Scientist: The target is ribosomal protein L7/L12 of the 50S subunit, from Actinomycetes: MADEYFLLVCDDVPHDVVLTDPGTRTLDVVHVIRRLTGLSLWHSKVLAVQVPAVILAGVPQEDAESAVTALRDAGAQAEARQQPEPDLLKP

The starting binder is a nanobody, numbered sequentially along its chain: EVQLVESGGGLVQPGGSLRLSCTTSTSVSSAIAIGWYRQAPGKQRELVASILRSGSLFYADSMKGRFTISRDNARNTVFLEMNNLTTEDTAVYYCNALLYIPRLGPQDYWGQGTQVTVSS

Colleague: Every structure and outcome here is a computational prediction, and none comes from an assay.

Scientist: Does R103T, in the binder's CDR3, improve binding?

Colleague: No, predicted binding is neither better nor worse. R103 only grazes the target's A57 and G58, and threonine still grazes A57, so there seems little to lose. Binder R53 gains a backbone hydrogen bond to target Q50, but the starting design remains the incumbent.

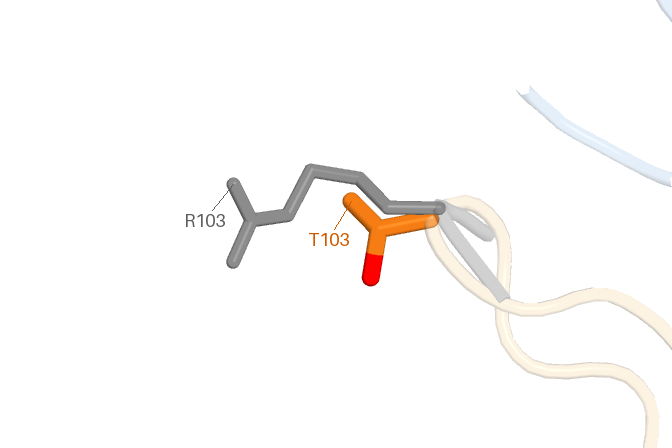
R103T is shown with no target residue near enough to draw; in the close-ups, old side chains are gray, new ones orange and target residues blue. Here and below, any dashes link polar atoms that lie close in one sampled model; the discussion ignores those that don't recur across predictions.

Scientist: Should I expect A33T in CDR1, with D108W in CDR3, to boost binding?

Colleague: No, expect a steep decline. A33 rests against target V46, while D108 touches target L39 and hydrogen-bonds to H43. The mutant has no reliable pose. Both swaps add bulk at contact points, so crowding is plausible, but either could be responsible.

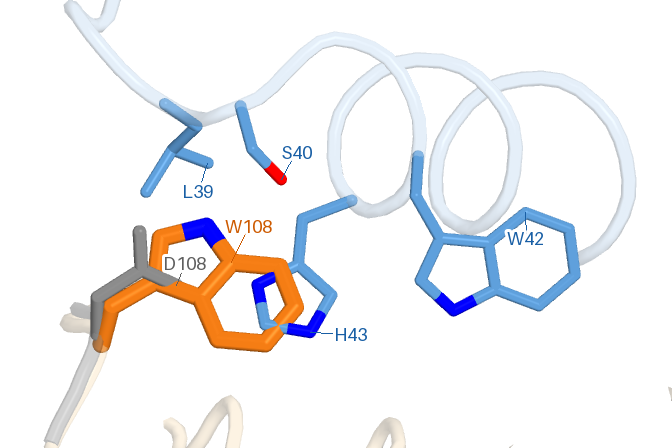
D108W is laid onto the incumbent's pose beside target L39, S40, W42 and H43.

Scientist: If the binder carried Y100I in CDR3, would its binding get stronger?

Colleague: No, it is predicted to weaken greatly. Y100 lies against target V54, and with isoleucine the binder cannot be placed with confidence. Isoleucine is hydrophobic too, so the ring's reach or flat shape may be what matters.

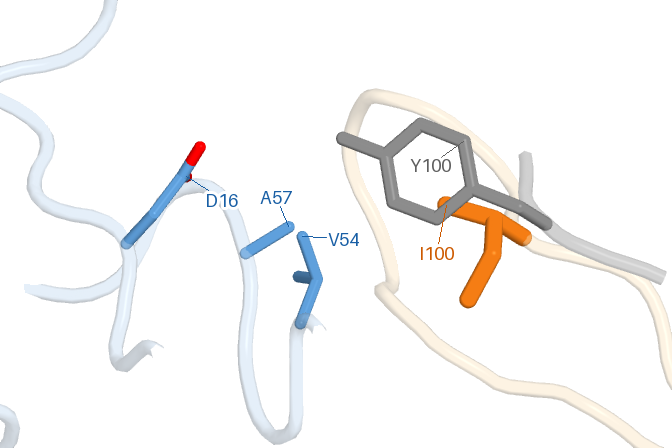
Y100I is shown with target D16, V54 and A57.

Scientist: Should I32T, in CDR1, go into the affinity-maturation round?

Colleague: No, it seems to undermine modelled binding. Threonine keeps the backbone hydrogen bond to target Q50 but loses isoleucine's packing against target L47. A smaller, more polar side chain probably covers that helical leucine less well.

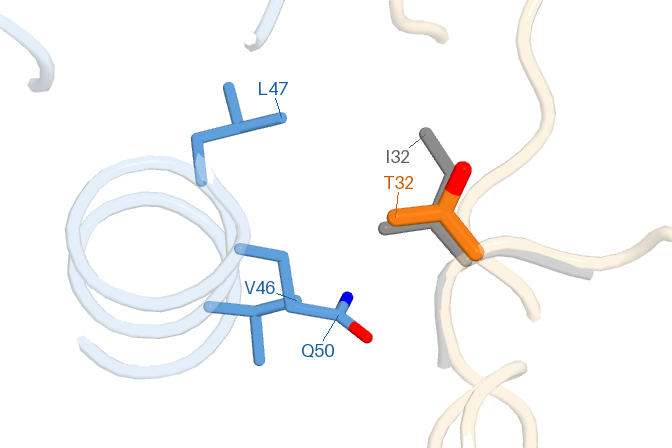
I32T is shown with target V46, L47 and Q50.

Scientist: With L104I in CDR3, does the binder hold onto the target any differently?

Colleague: Not really; the predicted hold is much as before. Either isomer merely brushes target A57, so moving the side chain's branch point apparently matters little.

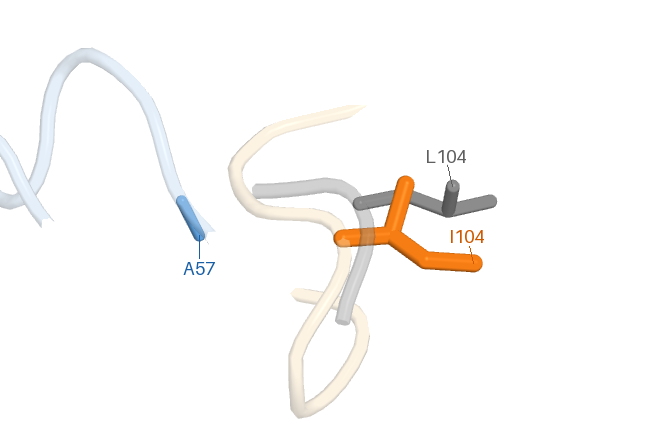
L104I is shown beside target A57.

Scientist: Suppose someone swaps in F58Y in CDR2 and L104V in CDR3. Is that an upgrade?

Colleague: Yes, a predicted upgrade, and this mutant becomes the incumbent. Tyrosine sits against target W42 as phenylalanine does, keeping the aromatic contact while adding a hydroxyl. V104, like leucine, only skims target A57. Elsewhere, binder R103 gains packing against target P86. Neither swapped position changes partners, so the contacts don't reveal which swap helps.

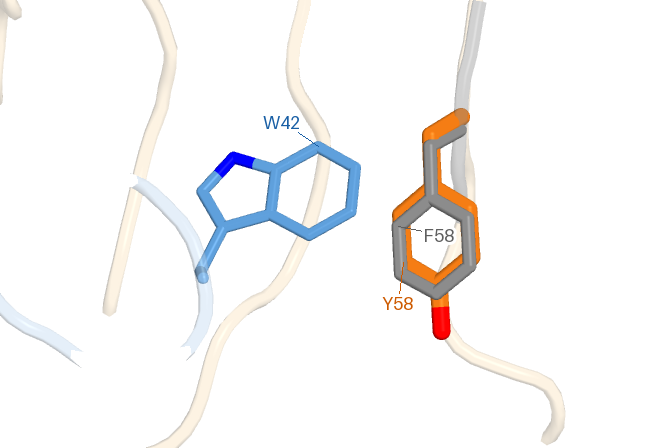
F58Y is shown beside target W42.

Scientist: Does I32P in CDR1, with R53K in CDR2, represent an improvement?

Colleague: No, a predicted regression. Proline gives up the packing on target L47 and the backbone hydrogen bond to Q50, and only grazes V46 and Q50. Lysine loses arginine's faint touch on Q50. Binder L98 and Y100 pick up target V46 and L47 respectively, but binder L52 loses its packing on Q50, and R103 on P86. Proline's constrained backbone, which lacks an amide hydrogen, may suit this spot poorly, though its effect isn't isolated.

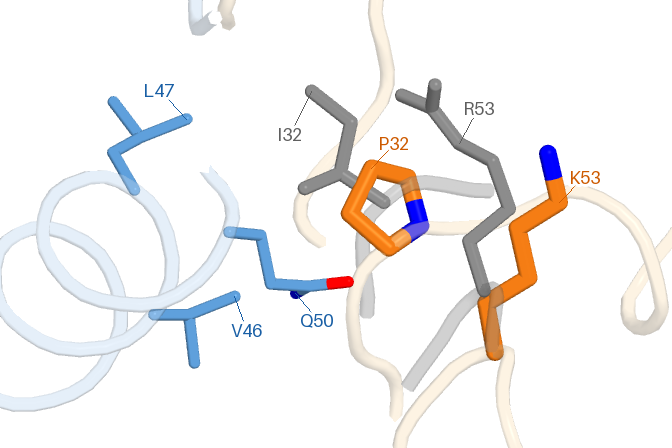
I32P and R53K are shown with target V46, L47 and Q50.

Scientist: Should I expect a boost from R103I and Q107W, both in CDR3?

Colleague: No, expect a large decline. In the incumbent, R103 lies against Q83 and P86 in a target loop, hydrogen-bonding to Q83 and the backbone of P84. Isoleucine retains only the backbone bond to Q83. Position 107 makes no lasting contact with either side chain. The lost loop contacts may matter, or the bulky tryptophan may disturb CDR3.

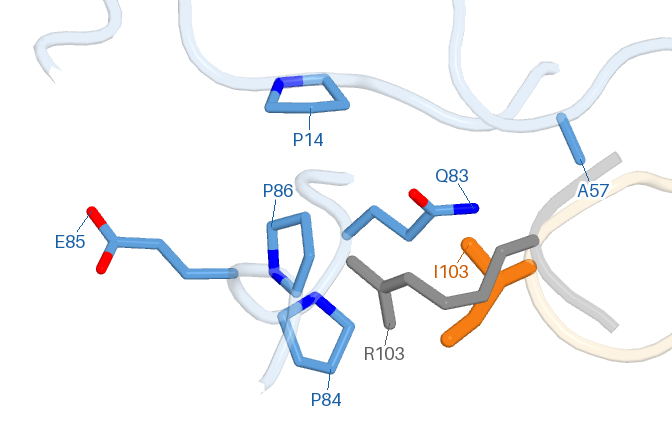
R103I is shown with target residues including Q83, P84, E85 and P86.

Scientist: If CDR3 carried R103L and P106N, would binding get stronger?

Colleague: No, it is computed to weaken sharply, with no dependable pose. Leucine cannot make arginine's side-chain hydrogen bonds to the target loop. P106 nestles against target L39, L47 and I55, a hydrophobic patch that probably suits a polar, more flexible asparagine poorly. The two effects can't be separated.

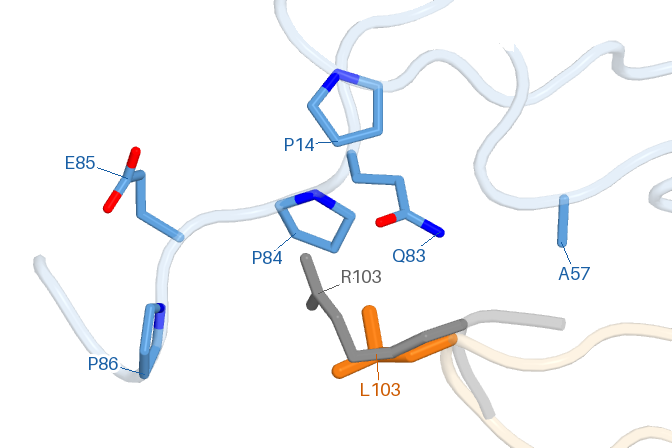
R103L is shown with target residues including Q83, P84, E85 and P86.

Scientist: Do I32G in CDR1 and L98F in CDR3 belong in the maturation round?

Colleague: No, they seem to undermine predicted binding badly. Both original residues touch target L47, and L98 also meets target L39 and H43. The mutant's placement is uncertain. Glycine removes a side chain and phenylalanine enlarges one, so a gap, a clash or both could be involved.

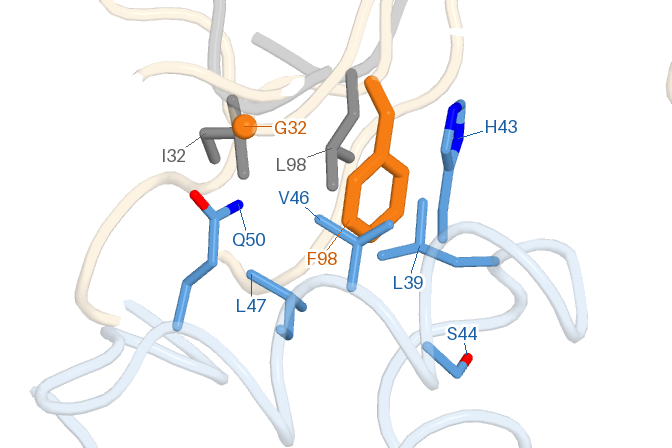
L98F and I32G are laid onto the incumbent's pose near target L39, H43, V46, L47 and Q50.

Scientist: If we swap L99V and D108E into CDR3, does the hold change?

Colleague: Yes, the binder is predicted to hold on better, and both swaps join the incumbent. Glutamate keeps aspartate's contacts with target L39 and H43, adds packing on S40 and H43, and hydrogen-bonds to the side chain and backbone of S40. Its extra methylene may let it fit more closely. Position 99 has no steady contact before or after, though it could contribute indirectly.

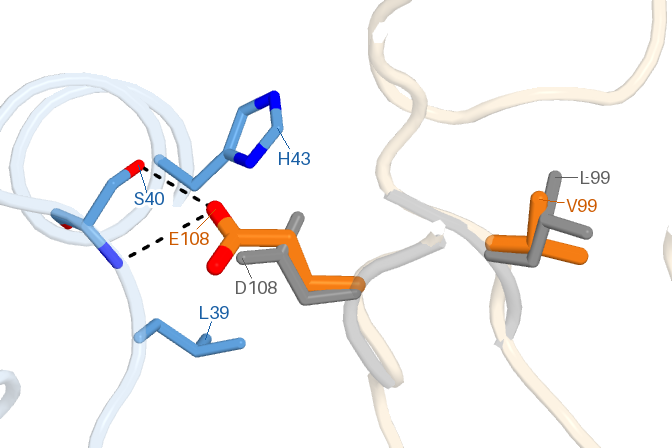
D108E and L99V are shown with target L39, S40 and H43.

Scientist: Would S50N and S54T, both in CDR2, be an upgrade?

Colleague: No, more of a wash in the predictions. Asparagine preserves serine's hydrogen bond and packing with target W42. T54 turns a glancing contact with target Q50 into packing and a backbone hydrogen bond, while binder P106 comes off target V54. These changes may offset each other, and the incumbent stays.

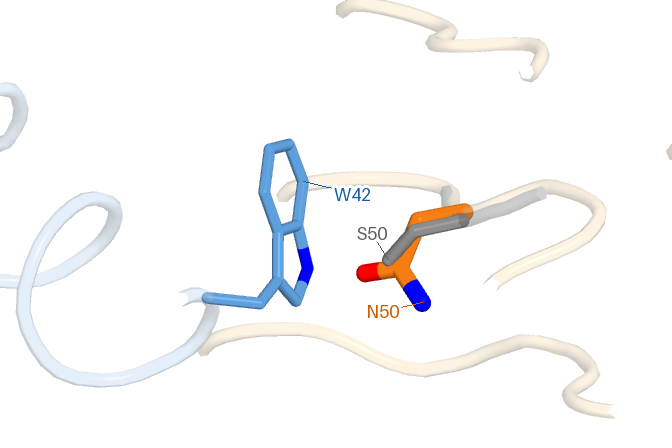
S50N is shown beside target W42.

Scientist: Does L98W alone, in CDR3, improve binding?

Colleague: No, it is a severe predicted regression. Leucine fits among target L39, H43 and L47, and with tryptophan no convincing pose emerges. That suggests the space against the helix is too small for an indole ring.

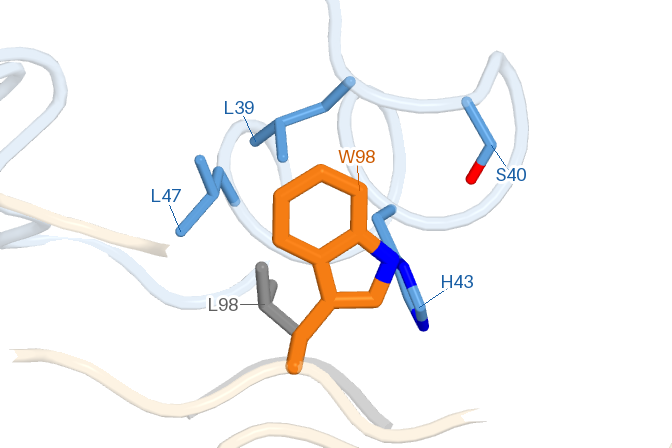
L98W is laid onto the incumbent's pose among target L39, S40, H43 and L47.

Scientist: Should I expect A97H and L98H, neighbours in CDR3, to boost binding?

Colleague: No, expect a major drop. A97 only brushes target H43, while L98 fills the site beside it, and the mutant has no trustworthy pose. Histidine may be too polar or awkwardly shaped at 98, or too large at 97.

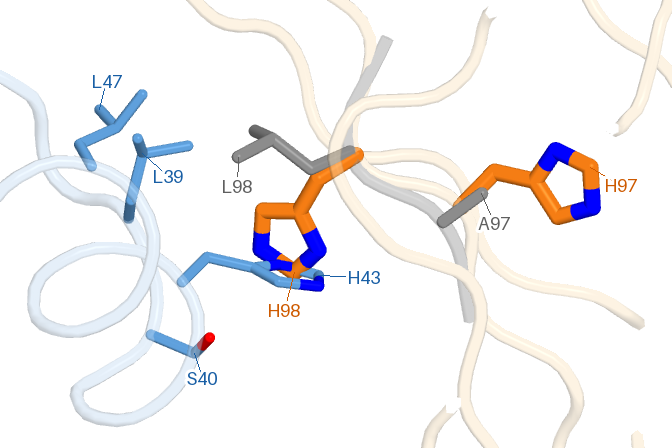
L98H and A97H are laid onto the incumbent's pose near target L39, S40, H43 and L47.

Scientist: With S50I in CDR2 and A97N in CDR3, would binding get stronger?

Colleague: No, modelled binding weakens instead. Isoleucine loses serine's hydrogen bond and packing with target W42, while N97, like alanine, hardly meets target H43. Binder R103 also loses its backbone bond to target Q83, and P106 its contact with V54. A bulkier, branched residue may fit poorly beside W42, though A97N could share the blame.

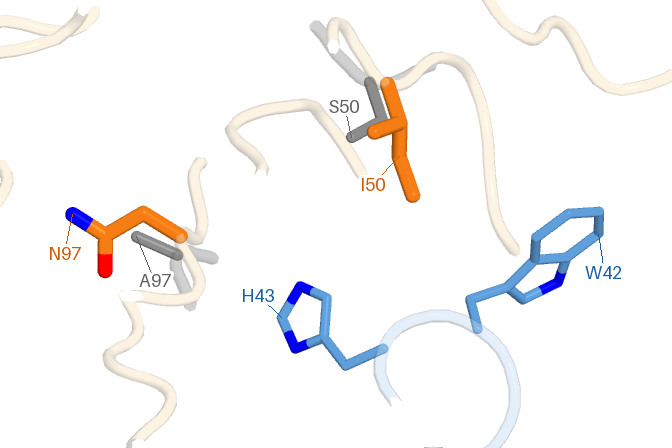
S50I and A97N are shown with target W42 and H43.

Scientist: Should the CDR3 pair R103K and Q107L go into the maturation round?

Colleague: It's optional; predicted binding seems unaffected, and the incumbent stays. Lysine keeps the backbone-mediated bonds with target Q83 and P84 but sheds arginine's other loop contacts. L107 loses a faint touch on target L39, and binder P106 leaves target V54. Arginine's full set of contacts appears dispensable.

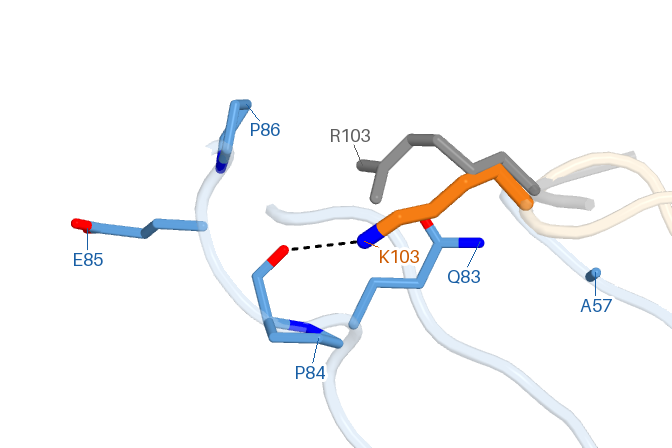
R103K is shown with target A57, Q83, P84, E85 and P86.

Scientist: If we swap N96R and E108D into CDR3, does the binder hold on differently?

Colleague: Yes, it loses much of its predicted hold. N96 and E108 both hydrogen-bond to target H43, and the mutant cannot be reliably positioned. Earlier incumbents accommodate aspartate at 108, which casts suspicion on the long, charged arginine, but N96R isn't tried alone.

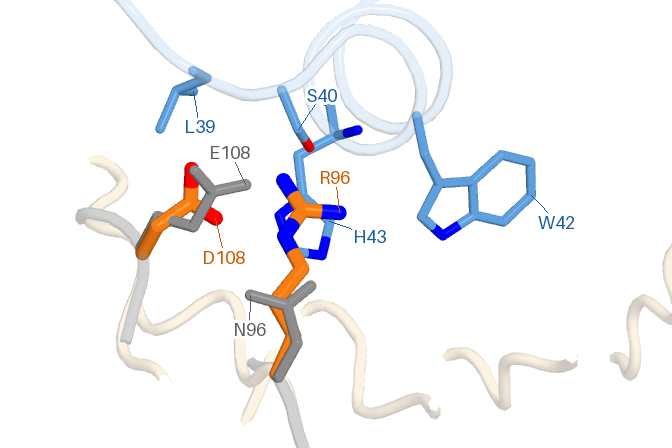
E108D and N96R are laid onto the incumbent's pose near target L39, S40, W42 and H43.

Scientist: Suppose someone swaps in E108V at that same CDR3 site. Is that an upgrade?

Colleague: Yes, a computed upgrade, and it becomes the incumbent. Valine simply rests against target H43, giving up glutamate's hydrogen bonds and its packing on L39 and S40. Binder L52 gains contact with target W42, while binder S50 loses its hydrogen bond there and P106 loses target V54. The contacts alone don't explain the gain. Perhaps stripping water from a carboxylate costs more than its hydrogen bonds repay, a cost valine avoids.

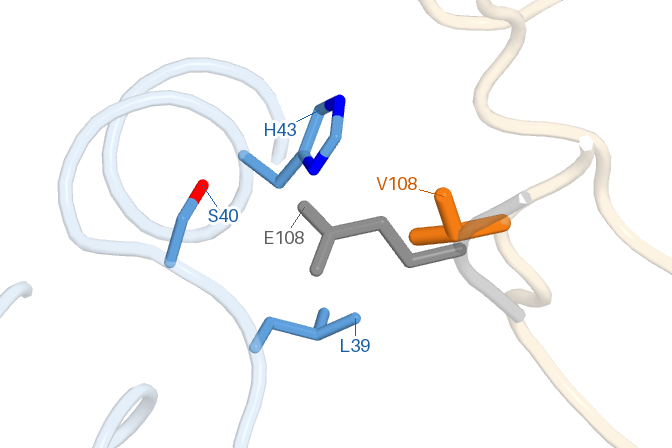
E108V is shown with target L39, S40 and H43.

Scientist: Does Y100I with P106W, both in CDR3, represent an improvement?

Colleague: No, a large predicted regression. I100 still meets target V54. Where proline touches target L47 and I55, tryptophan covers L39, L47 and V54 and hydrogen-bonds to the V54 backbone. Binder I32 gains packing on target Q50, but L98 loses target L47, and R103 loses its backbone-mediated bonds with Q83 and P84. Tryptophan may displace its neighbours, although Y100I is already very costly alone in the starting design.

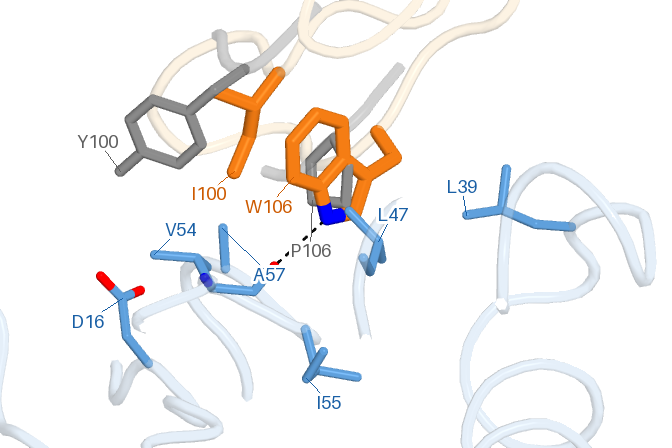
P106W and Y100I are shown with target residues including L39, L47, V54 and I55.

Scientist: Which design comes out best overall?

Colleague: The one carrying F58Y, L99V, L104V and valine in place of D108, reached by way of glutamate. It is predicted to bind far better than the start, with a confidently modelled interface: EVQLVESGGGLVQPGGSLRLSCTTSTSVSSAIAIGWYRQAPGKQRELVASILRSGSLYYADSMKGRFTISRDNARNTVFLEMNNLTTEDTAVYYCNALVYIPRVGPQVYWGQGTQVTVSS

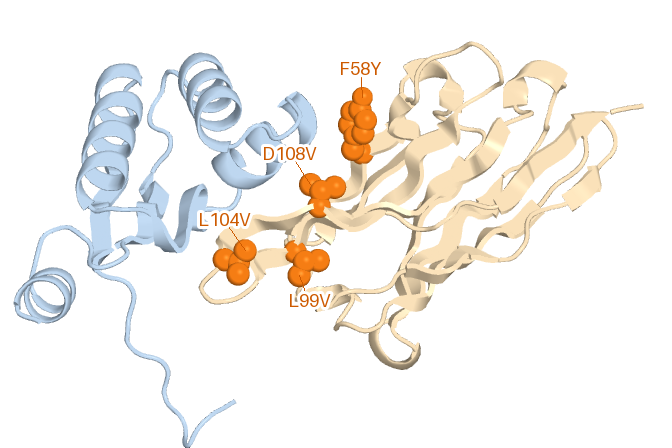
The final complex is shown with the target pale blue, the binder pale orange and side chains that differ from the start as orange spheres.

Scientist: So what does this target want from a binder?

Colleague: The predictions favor closely fitted hydrophobic cover around the target's helical W42, H43, V46 and L47. On the binder, that means isoleucine at 32, leucine at 98 and valine rather than an acid at 108. Tyrosine at 100 covers target V54 on the nearby strand. Single swaps support each of these choices.

Other preferences rest on contacts or paired swaps and are less certain. Target W42 is surrounded by the binder's aromatic Y58, small polar S50, L52 and framework L47. The binder's small A33 meets target V46, N96 hydrogen-bonds to H43, and P106 spans target L47 and I55. The binder backbone at 32, 53 and 54 bonds to target Q50, and arginine or lysine at 103 reaches the target's Q83 loop.

The predictions disfavor tryptophan at 98, isoleucine at 100 and threonine at 32. Pairs that put other rings at 98, glycine or proline at 32, arginine at 96 or tryptophan at 108 also fare poorly, as do those replacing P106. Extra hydrogen bonds alone are an unreliable guide to predicted binding here; side-chain size and fit appear to matter more.